The target is a LuxR C-terminal-related transcriptional regulator from Actinomycetes, possibly a single domain of it.

Target sequence: MSTNSRTASLDAPALSPRERQIMIEWILSDRKSDVCGKLHIAPGTMNSHLSRIREKYDRVGRPAPTKAALLARALQDGYLDLHQL

Starting antibody Fv, numbered sequentially along each chain (H: marks heavy, L: light, and target residues have no prefix): VH: EVQLVESGPALVKPTQTLTLTCSFSGFSLSTSIIIISWIRQPPGKALEWLALILMTGDAEYITYSSSLKTRLTISKDTSKSQVVLTMTNMDPVDTATYYCARMAKLEGDRGLVLDLWGRGTLVTVSS VL: QPVLTQPPSASGTPGQRVTISCSGSSSNIGFSGVSWYQQVPGTAPKLLIYGNNKRPSGVPDRFSGSKSATSASLAISGLQSEDEADYYCAASSKNPNDFYVFGGGTKLTVL

A model of the two together, with the target as the first chain:
């Protein structure tokens, strides 16, 4: 009778602290170049991190192929809240 | 034209589970993010926010009002452009008009607001 | 109990200016922008003011809003008979489980 479906326990991707930082900054930015400037990284480095972040989400069955999907995952995992959008 | 339409039963018995559907159309798909809230209003009383779902093609994020979270479930069917609200253990005090509404960030503001509302559907819980 | 406090009623005569107050806390109005919703009897609410003082397209400029600390005000100038409606203030809250909160509503009567 109780249908109070809470978010099921979600398998956590094995993101490094740096990967989480890049993910969050990318979600909150309009352009990758702004993230690169803020975090002092090259564009190739950022793209490599984003690719690995997506791979790690894929491995746990929680695909994040787009920035919008990454946003949903960050909200699920508590890395962001709706007010930061 | 952008529209939201609620559907569901007009009458439920106490203890039954209410299921409401919000059908949405005419939205721009270029953003790939849709946020729908459910709100209710007992006759002659104030609006009460119930829950929201943020949807993408691959994932969703859901949060519920703290007072009702044990009774509420939201799900989505993106292929049908629908959101479904389920509320368990209905009681006569839950008699209300139920609305679905889009939350959006509007130009010049960073906050989310309810910029588009469905017409609402009255659900009466019999005594 | 509604989270934000509004007077239950307000009134005015055509052509006059009416204000409707809304009182909240640091966790809602003091944290986020205030929005206002108009509900004509028998209809769904519609967005009237967002971001404290901004009007969506189609809302006449005789509707204005303001915010000070944890309080907000809606002003309606040049009052018209069609402005007779219920008015709700709203804000998002710091608490993600109670993300959006409404006032109790104000029934505006045009005399």
């Amino acid at each position: 009778m109780s249908t109070n479906s809470r978010t099921a326990s979600l398998d956590a991707p094995a993101l490094s602290p740096r990967e989480r930082q890049i993910m969050i900054e990318w979600i909150l930015s309009d352009r990758k170049s702004d993230v690169c400037g803020k975090l002092h990284i090259a564009p190739g480095t950022m793209n490599s991190h984003l690719s690995r972040i997506r791979e790690k989400y894929d491995r746990v069955g929680r695909p994040a192929p787009t920035k919008a999907a990454l946003l949903a995952r960050a909200l699920q995992d508590g890395y962001l809240d709706l007010h930061q959008l | 034209e952008v529209q939201l339409v609620e559907s569901g039963p007009a009458l439920v018995k106490p203890t039954q589970t209410l299921t409401l559907t919000c059908s949405f159309s005419g939205f721009s798909l270029s953003t790939s993010i849709i946020i729908i809230s459910w709100i209710r209003q007992p006759p002659g009383k104030a609006l009460e926010w119930l829950a929201l779902i943020l949807m993408t093609g691959d994932a969703e994020y859901i949060t519920y009002s703290s007072s009702l979270k044990t009774r509420l479930t939201i799900s989505k069917d993106t292929s049908k452009s629908q959101v479904v609200l389920t509320m368990t253990n209905m009681d006569p005090v839950d008699t209300a008009t139920y609305y679905c509404a889009r939350m959006a960030k509007l130009e010049g503001d960073r906050g989310l607001v309810l910029d588009l509302w469905g017409r609402g559907t009255l659900v009466t819980v019999s005594s | 109990q509604p989270v934000l406090t509004q007077p239950p009623s307000a009134s005015g005569t055509p052509g006059q200016r009416v204000t409707i107050s809304c009182s909240g806390s640091s966790s809602n109005i003091g944290f986020s922008g205030v929005s206002w919703y108009q509900q004509v009897p028998g209809t769904a609410p519609k967005l009237l003011i967002y971001g404290n003082n901004k009007r969506p397209s189609g809302v006449p400029d005789r509707f204005s809003g303001s915010k000070s600390a944890t309080s907000a005000s809606l002003a309606i100038s040049g009052l018209q008979s069609e402005d007779e409606a219920d008015y709700y203030c709203a804000a998002s809250s710091k608490n993600p489980n109670d993300f959006y909160v409404f006032g109790g509503g104000t029934k505006l009567t045009v005399l």

All structures and outcomes here are computed predictions, with no affinity measurements behind them.

The first step makes two mutations in CDR-L3, L:K94->D and L:F99->P. The lysine only grazes H83, while the phenylalanine rests against both L82 and H83. The pair is predicted to be neutral, so the starting design remains the current lead. The aspartate finds no steady partner, the proline keeps only L82, and the hydrogen bonds from L:S92 and L:S93 to H83 disappear as H:Y64 picks up N4. Those bonds seem to be expendable.

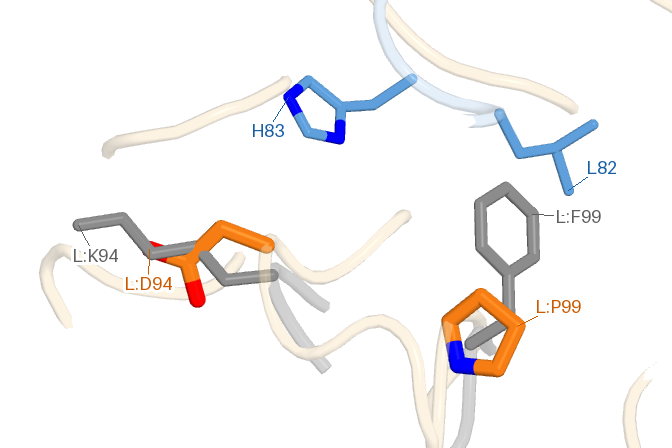
L:F99->P and L:K94->D beside L82 and H83, with old side chains gray, new ones orange and target residues blue. The close-ups each come from a single predicted structure, whose polar contacts are dashed; the text goes by what most predictions agree on, which may be fewer bonds.

In CDR-H2, H:T56->V replaces a threonine that lies against A68 and A69. Expected affinity is about the same, and the mutation is set aside. Valine holds A68 alone, and the contacts of H:D58 with P65, H:Y61 with L82 and L:S92 with H83 lapse. Its close resemblance to threonine in size and shape probably makes it tolerable.

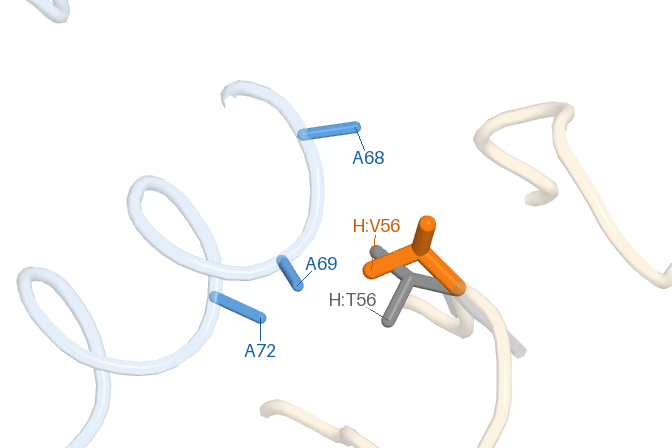
H:T56->V near A68, A69 and A72.

L:F99->M again exchanges the ring that touches L82 and H83. The modelled interaction holds level, leaving the lead unchanged. Like proline, methionine retains L82 while H83 and its two hydrogen bonds are lost. A nonpolar side chain appears sufficient here, without being aromatic.

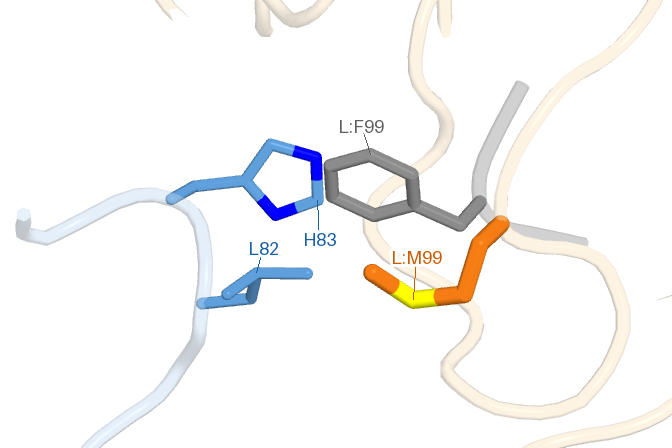
L:F99->M beside L82 and H83.

H:Y61->R targets a CDR-H2 tyrosine that leans on L75 and L82. This is predicted to be deleterious and is dropped. Arginine touches L75 and hydrogen-bonds to its backbone, but gives up L82. The pose shifts, bringing H:L54 onto L75 and H:T56 onto A72, while the loop loses A68, P65 and its backbone bond to Q76. A flexible, charged side chain is probably a poor substitute for a flat ring against leucines.

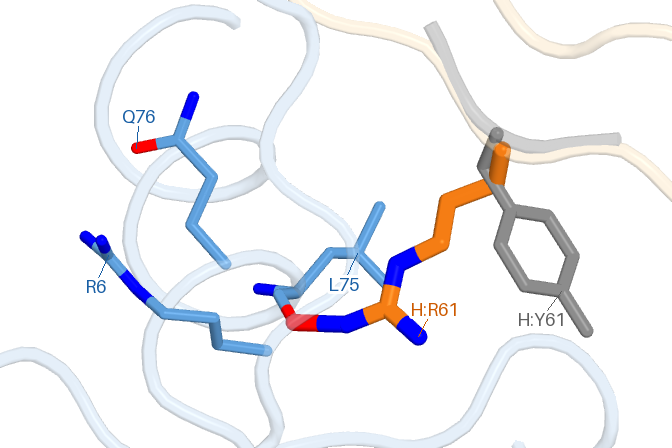
H:Y61->R with R6, L75 and Q76, the old binder overlaid on the new pose.

The next step combines H:L52->K, L:S93->T and L:K94->L. Beforehand, the CDR-H2 leucine contacts L82, the serine makes a backbone hydrogen bond to H83, and the lysine brushes H83. The set is expected to reduce affinity sharply and is discarded. No reliable pose emerges. Placing a charge against L82 is a plausible cause, though the three effects cannot be separated.

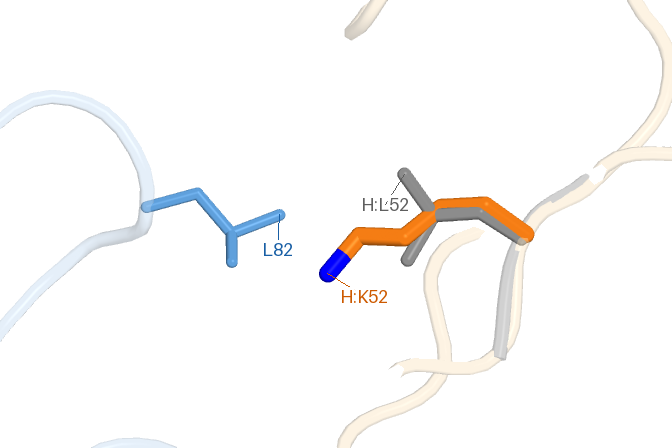
H:L52->K beside L82, with the variant overlaid on the earlier pose.

H:L52->I and H:Y61->W together alter both heavy-chain residues touching L82, the tyrosine also covering L75. The predicted effect is neutral, so neither is kept. In a shifted pose, isoleucine has no lasting contact and tryptophan lies on L75 and Q76. H:R110 reaches H83, while L:S93 loses its bond there. Retaining an aromatic face against L75 may be what sustains this variant.

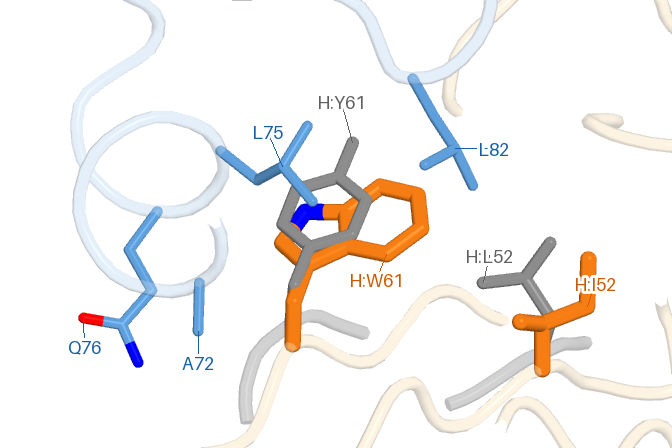
H:Y61->W and H:L52->I near A72, L75, Q76 and L82.

H:L54->Q, L:F31->D and L:F99->I follow. The CDR-H2 leucine lightly touches L71, A72, L75, L82 and L85, the CDR-L1 phenylalanine sits against H83, and L:F99 spans L82 and H83. The modelled interaction gets much weaker, and the lead stands. The complex cannot be placed with confidence. Putting polar groups in two formerly nonpolar positions may be responsible, but no single mutation can be blamed.

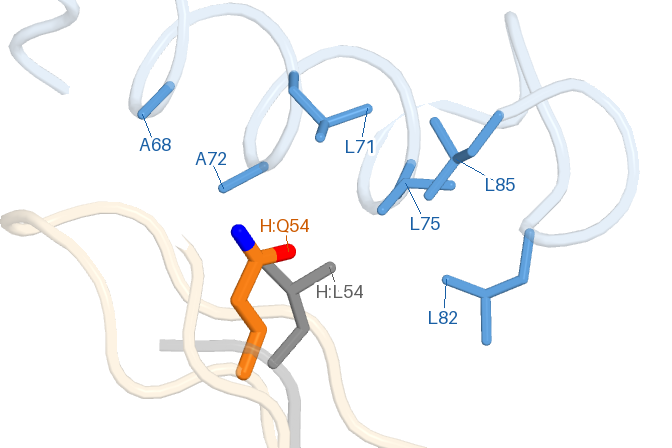
H:L54->Q among A68, L71, A72, L75, L82 and L85, with the variant overlaid on the earlier pose.

H:L52->W and H:L54->F enlarge the leucine on L82 and its neighbor at the edge of the same nonpolar patch. Predicted affinity falls, and the pair is rejected. Tryptophan keeps L82 and phenylalanine settles against L71, A72 and L75, yet the pose moves and L:S92 loses its bond to H83. Two large rings may be more than this space comfortably holds.

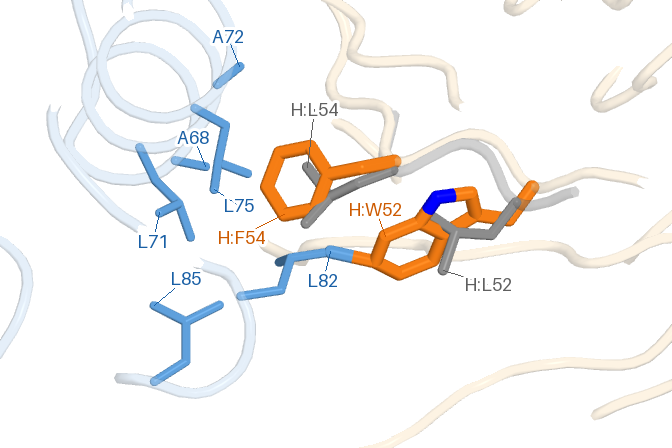
H:L54->F and H:L52->W with A68, L71, A72, L75, L82 and L85.

H:R110->S in CDR-H3 comes with L:K94->D, replacing basic residues that just skim L85 and H83, respectively. The combination is predicted to be neutral and is not retained. Neither replacement contacts the target consistently, suggesting that these peripheral positive charges contribute little.

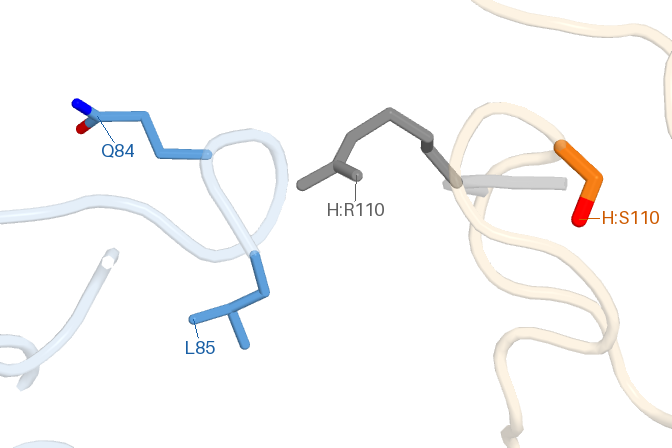
H:R110->S near Q84 and L85.

H:E60->D shortens a CDR-H2 residue with a backbone hydrogen bond to Q76, while H:A104->I enlarges a CDR-H3 residue with no steady target contact. Together they are expected to enhance affinity, and this design becomes the current lead. Aspartate preserves the Q76 bond, isoleucine remains off the target, and L:S92 loses its bond to H83. The contacts do not explain the gain or show which mutation supplies it.

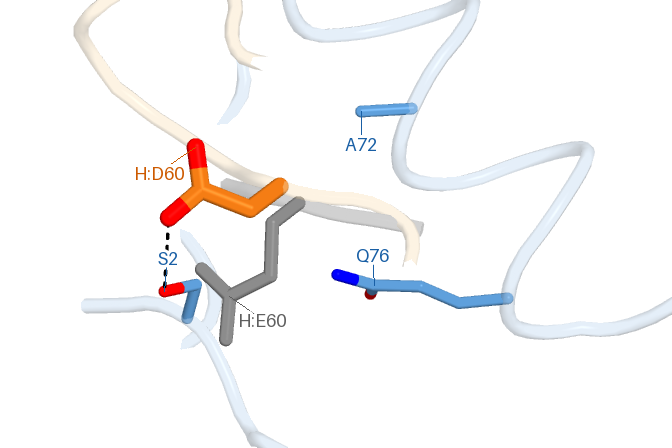
H:E60->D with S2, A72 and Q76.

On this new background, H:D60->E restores glutamate at the position bonded to Q76, and L:F99->R replaces the ring on L82 and H83. The result is predicted to be deleterious, so the lead is unchanged. The Q76 bond survives, and arginine touches L82 and forms a salt bridge with D81. Either the reversion or a charge beside L82 could account for the loss, and the salt bridge evidently does not offset it.

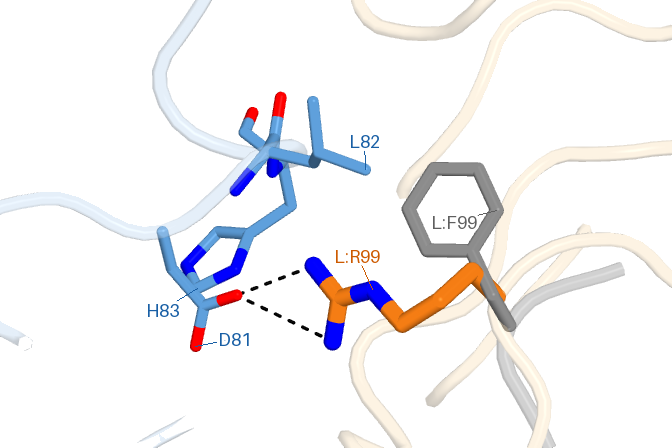
L:F99->R with D81, L82 and H83.

H:T56->M lengthens the side chain facing A68 and A69. The modelled interaction weakens greatly, and threonine stays. Methionine reaches A68, L71 and A72 in a displaced pose. Although L:S92 now touches H83, H:I33 leaves A68, H:D58 leaves P65 and H:A59 leaves R73. Alanines let a partner approach a helix closely, so a long side chain probably pushes the loop out of place.

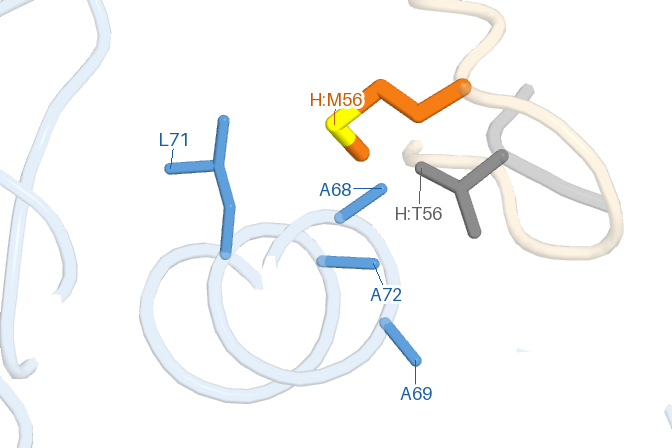
H:T56->M with A68, A69, L71 and A72.

H:T56->F puts a ring at the same position against A68 and A69. A large drop in affinity is expected, and the mutation is discarded. Phenylalanine lies on A69, A72 and R73, the pose shifts, and the P65 contact and that of H:A59 with R73 are lost again. Since valine is tolerated, size looks like the limit here.

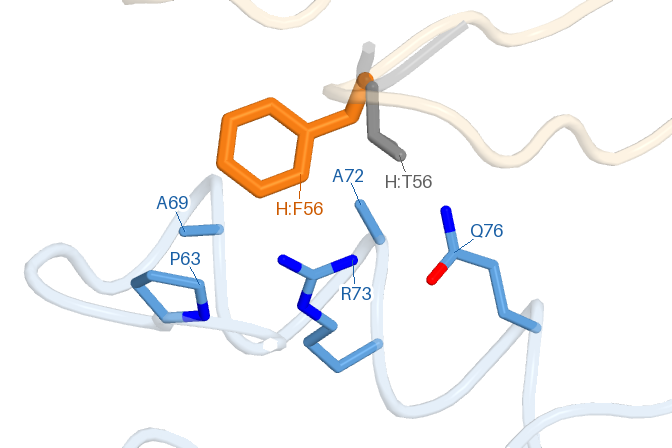
H:T56->F with P63, A69, A72, R73 and Q76, the old binder overlaid on the new pose.

L:S92->F changes a CDR-L3 serine that has no persistent target contact in the current lead. It is predicted to be deleterious and is left behind. The antibody docks differently, with the new ring on L75 and Q76, which CDR-H2 otherwise engages. The bulk may be incompatible with the previous arrangement.

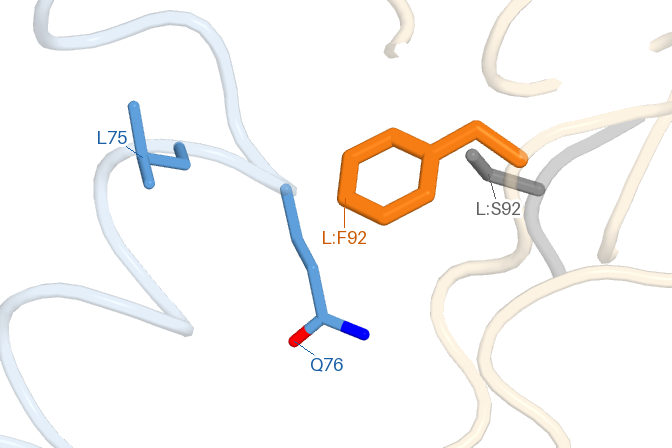
L:S92->F with L75 and Q76, the old binder overlaid on the new pose.

H:R110->S, L:K94->S and L:F99->P are then made together. In the lead, both basic residues graze H83, and the phenylalanine contacts L82 and H83. The modelled interaction gets stronger, and all three are carried forward. H:S110 makes no steady contact, L:S94 rests against H83, and L:P99 keeps L82. Smaller side chains may fit better around H83. However, H:R110->S and L:F99->P each appeared in a predicted neutral pair on the starting background, and nothing isolates the source of this gain.

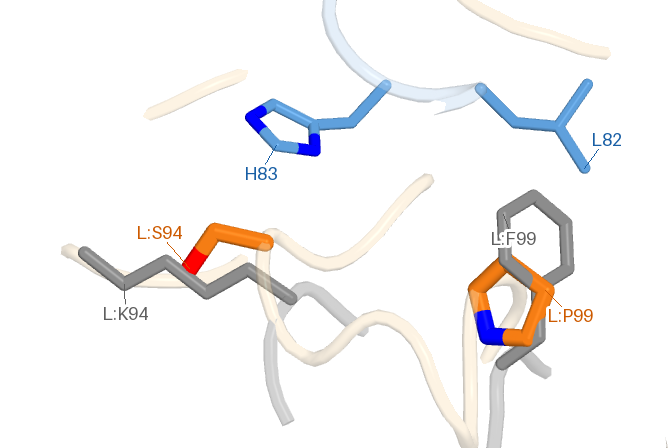
L:F99->P and L:K94->S beside L82 and H83.

H:Y61->Q replaces the tyrosine, which now touches L75, Q76 and L82. This is predicted to be strongly deleterious, and the lead is retained. The model yields no trustworthy pose. As with arginine, losing the broad aromatic surface against the leucines is the likely cause.

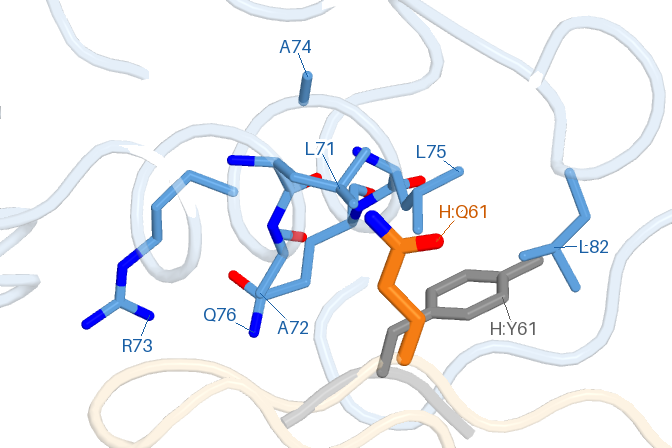
H:Y61->Q with L71 through Q76 and L82, the variant overlaid on the earlier pose.

H:D58->E lengthens a CDR-H2 aspartate resting on P65 and A69, and H:Y61->F removes the hydroxyl from the ring on L75, Q76 and L82. Expected affinity hardly changes, so the pair is not adopted. Both residues keep their partners, and the framework residue H:T73 gains a hydrogen bond to R6. The ring at H:61 appears to matter more than its hydroxyl.

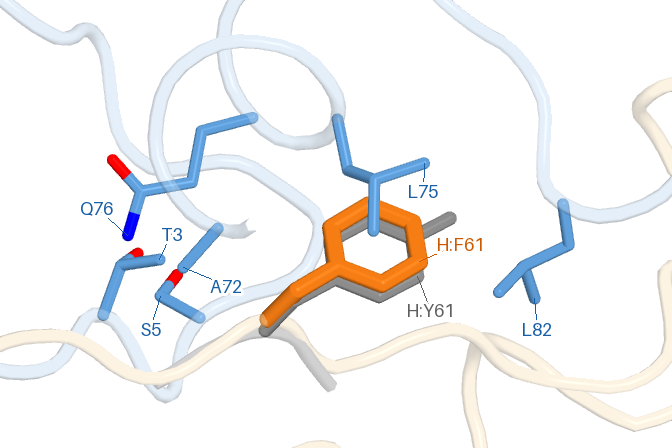
H:Y61->F with T3, S5, A72, L75, Q76 and L82.

L:F31->I exchanges the CDR-L1 ring against H83 for a branched aliphatic side chain. The mutation is predicted to be beneficial and joins the lead. Isoleucine keeps H83, while the framework residues H:K69 and H:L72 gain backbone hydrogen bonds to R6. A more compact residue may let the antibody settle better, although the link to those distant bonds is uncertain.

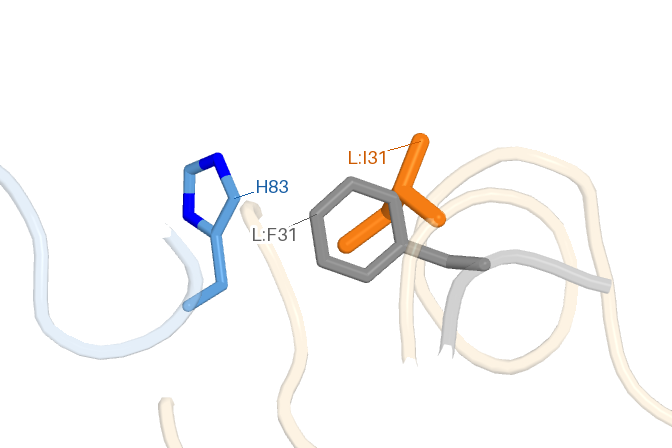
L:F31->I beside H83.

This design is the best overall, with a confidently modelled interface and much stronger predicted binding than the start. It carries H:E60->D, H:A104->I, H:R110->S, L:F31->I, L:K94->S and L:F99->P.

Final sequences: VH: EVQLVESGPALVKPTQTLTLTCSFSGFSLSTSIIIISWIRQPPGKALEWLALILMTGDADYITYSSSLKTRLTISKDTSKSQVVLTMTNMDPVDTATYYCARMIKLEGDSGLVLDLWGRGTLVTVSS VL: QPVLTQPPSASGTPGQRVTISCSGSSSNIGISGVSWYQQVPGTAPKLLIYGNNKRPSGVPDRFSGSKSATSASLAISGLQSEDEADYYCAASSSNPNDPYVFGGGTKLTVL

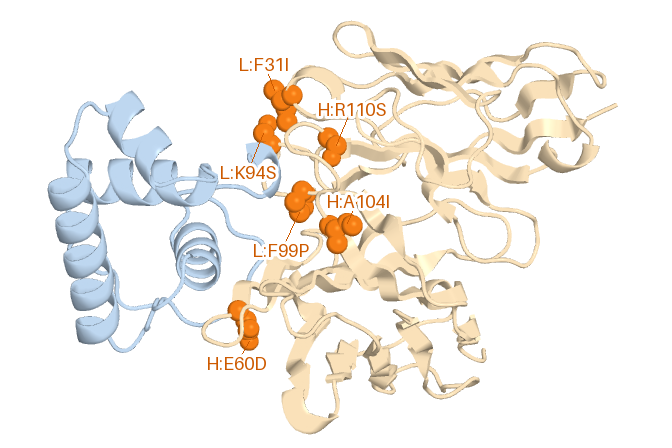
The whole final complex, with the target pale blue, the binder pale orange and the side chains that differ from the start as orange spheres.

For this target, the predictions favor a closely fitting, largely nonpolar CDR-H2 against the helical surface from A68 to Q76 and the nearby L82. H:61 needs an aromatic ring against L75, and H:56 needs a small side chain such as threonine or valine opposite A68 and A69. Leucines suit H:52 and H:54, while H:D60 maintains a backbone bond to Q76. In the light chain, the favored residues are compact: isoleucine at L:31 and serines at L:92 and L:94 around H83, with proline at L:99 on L82. H:I33 on A68, H:L112 on L82, H:K105 on L85 and framework bonds to R6 add to the modelled interface.

The predictions argue against bulk at H:56 or L:92, paired large rings at H:52 and H:54, and flexible polar residues at H:61. Polar or charged replacements at H:52, H:54, L:31 and L:99 also warrant caution, though they appear only in combinations. A new hydrogen bond or salt bridge counts for little in these models if it comes at the expense of the nonpolar fit or the pose.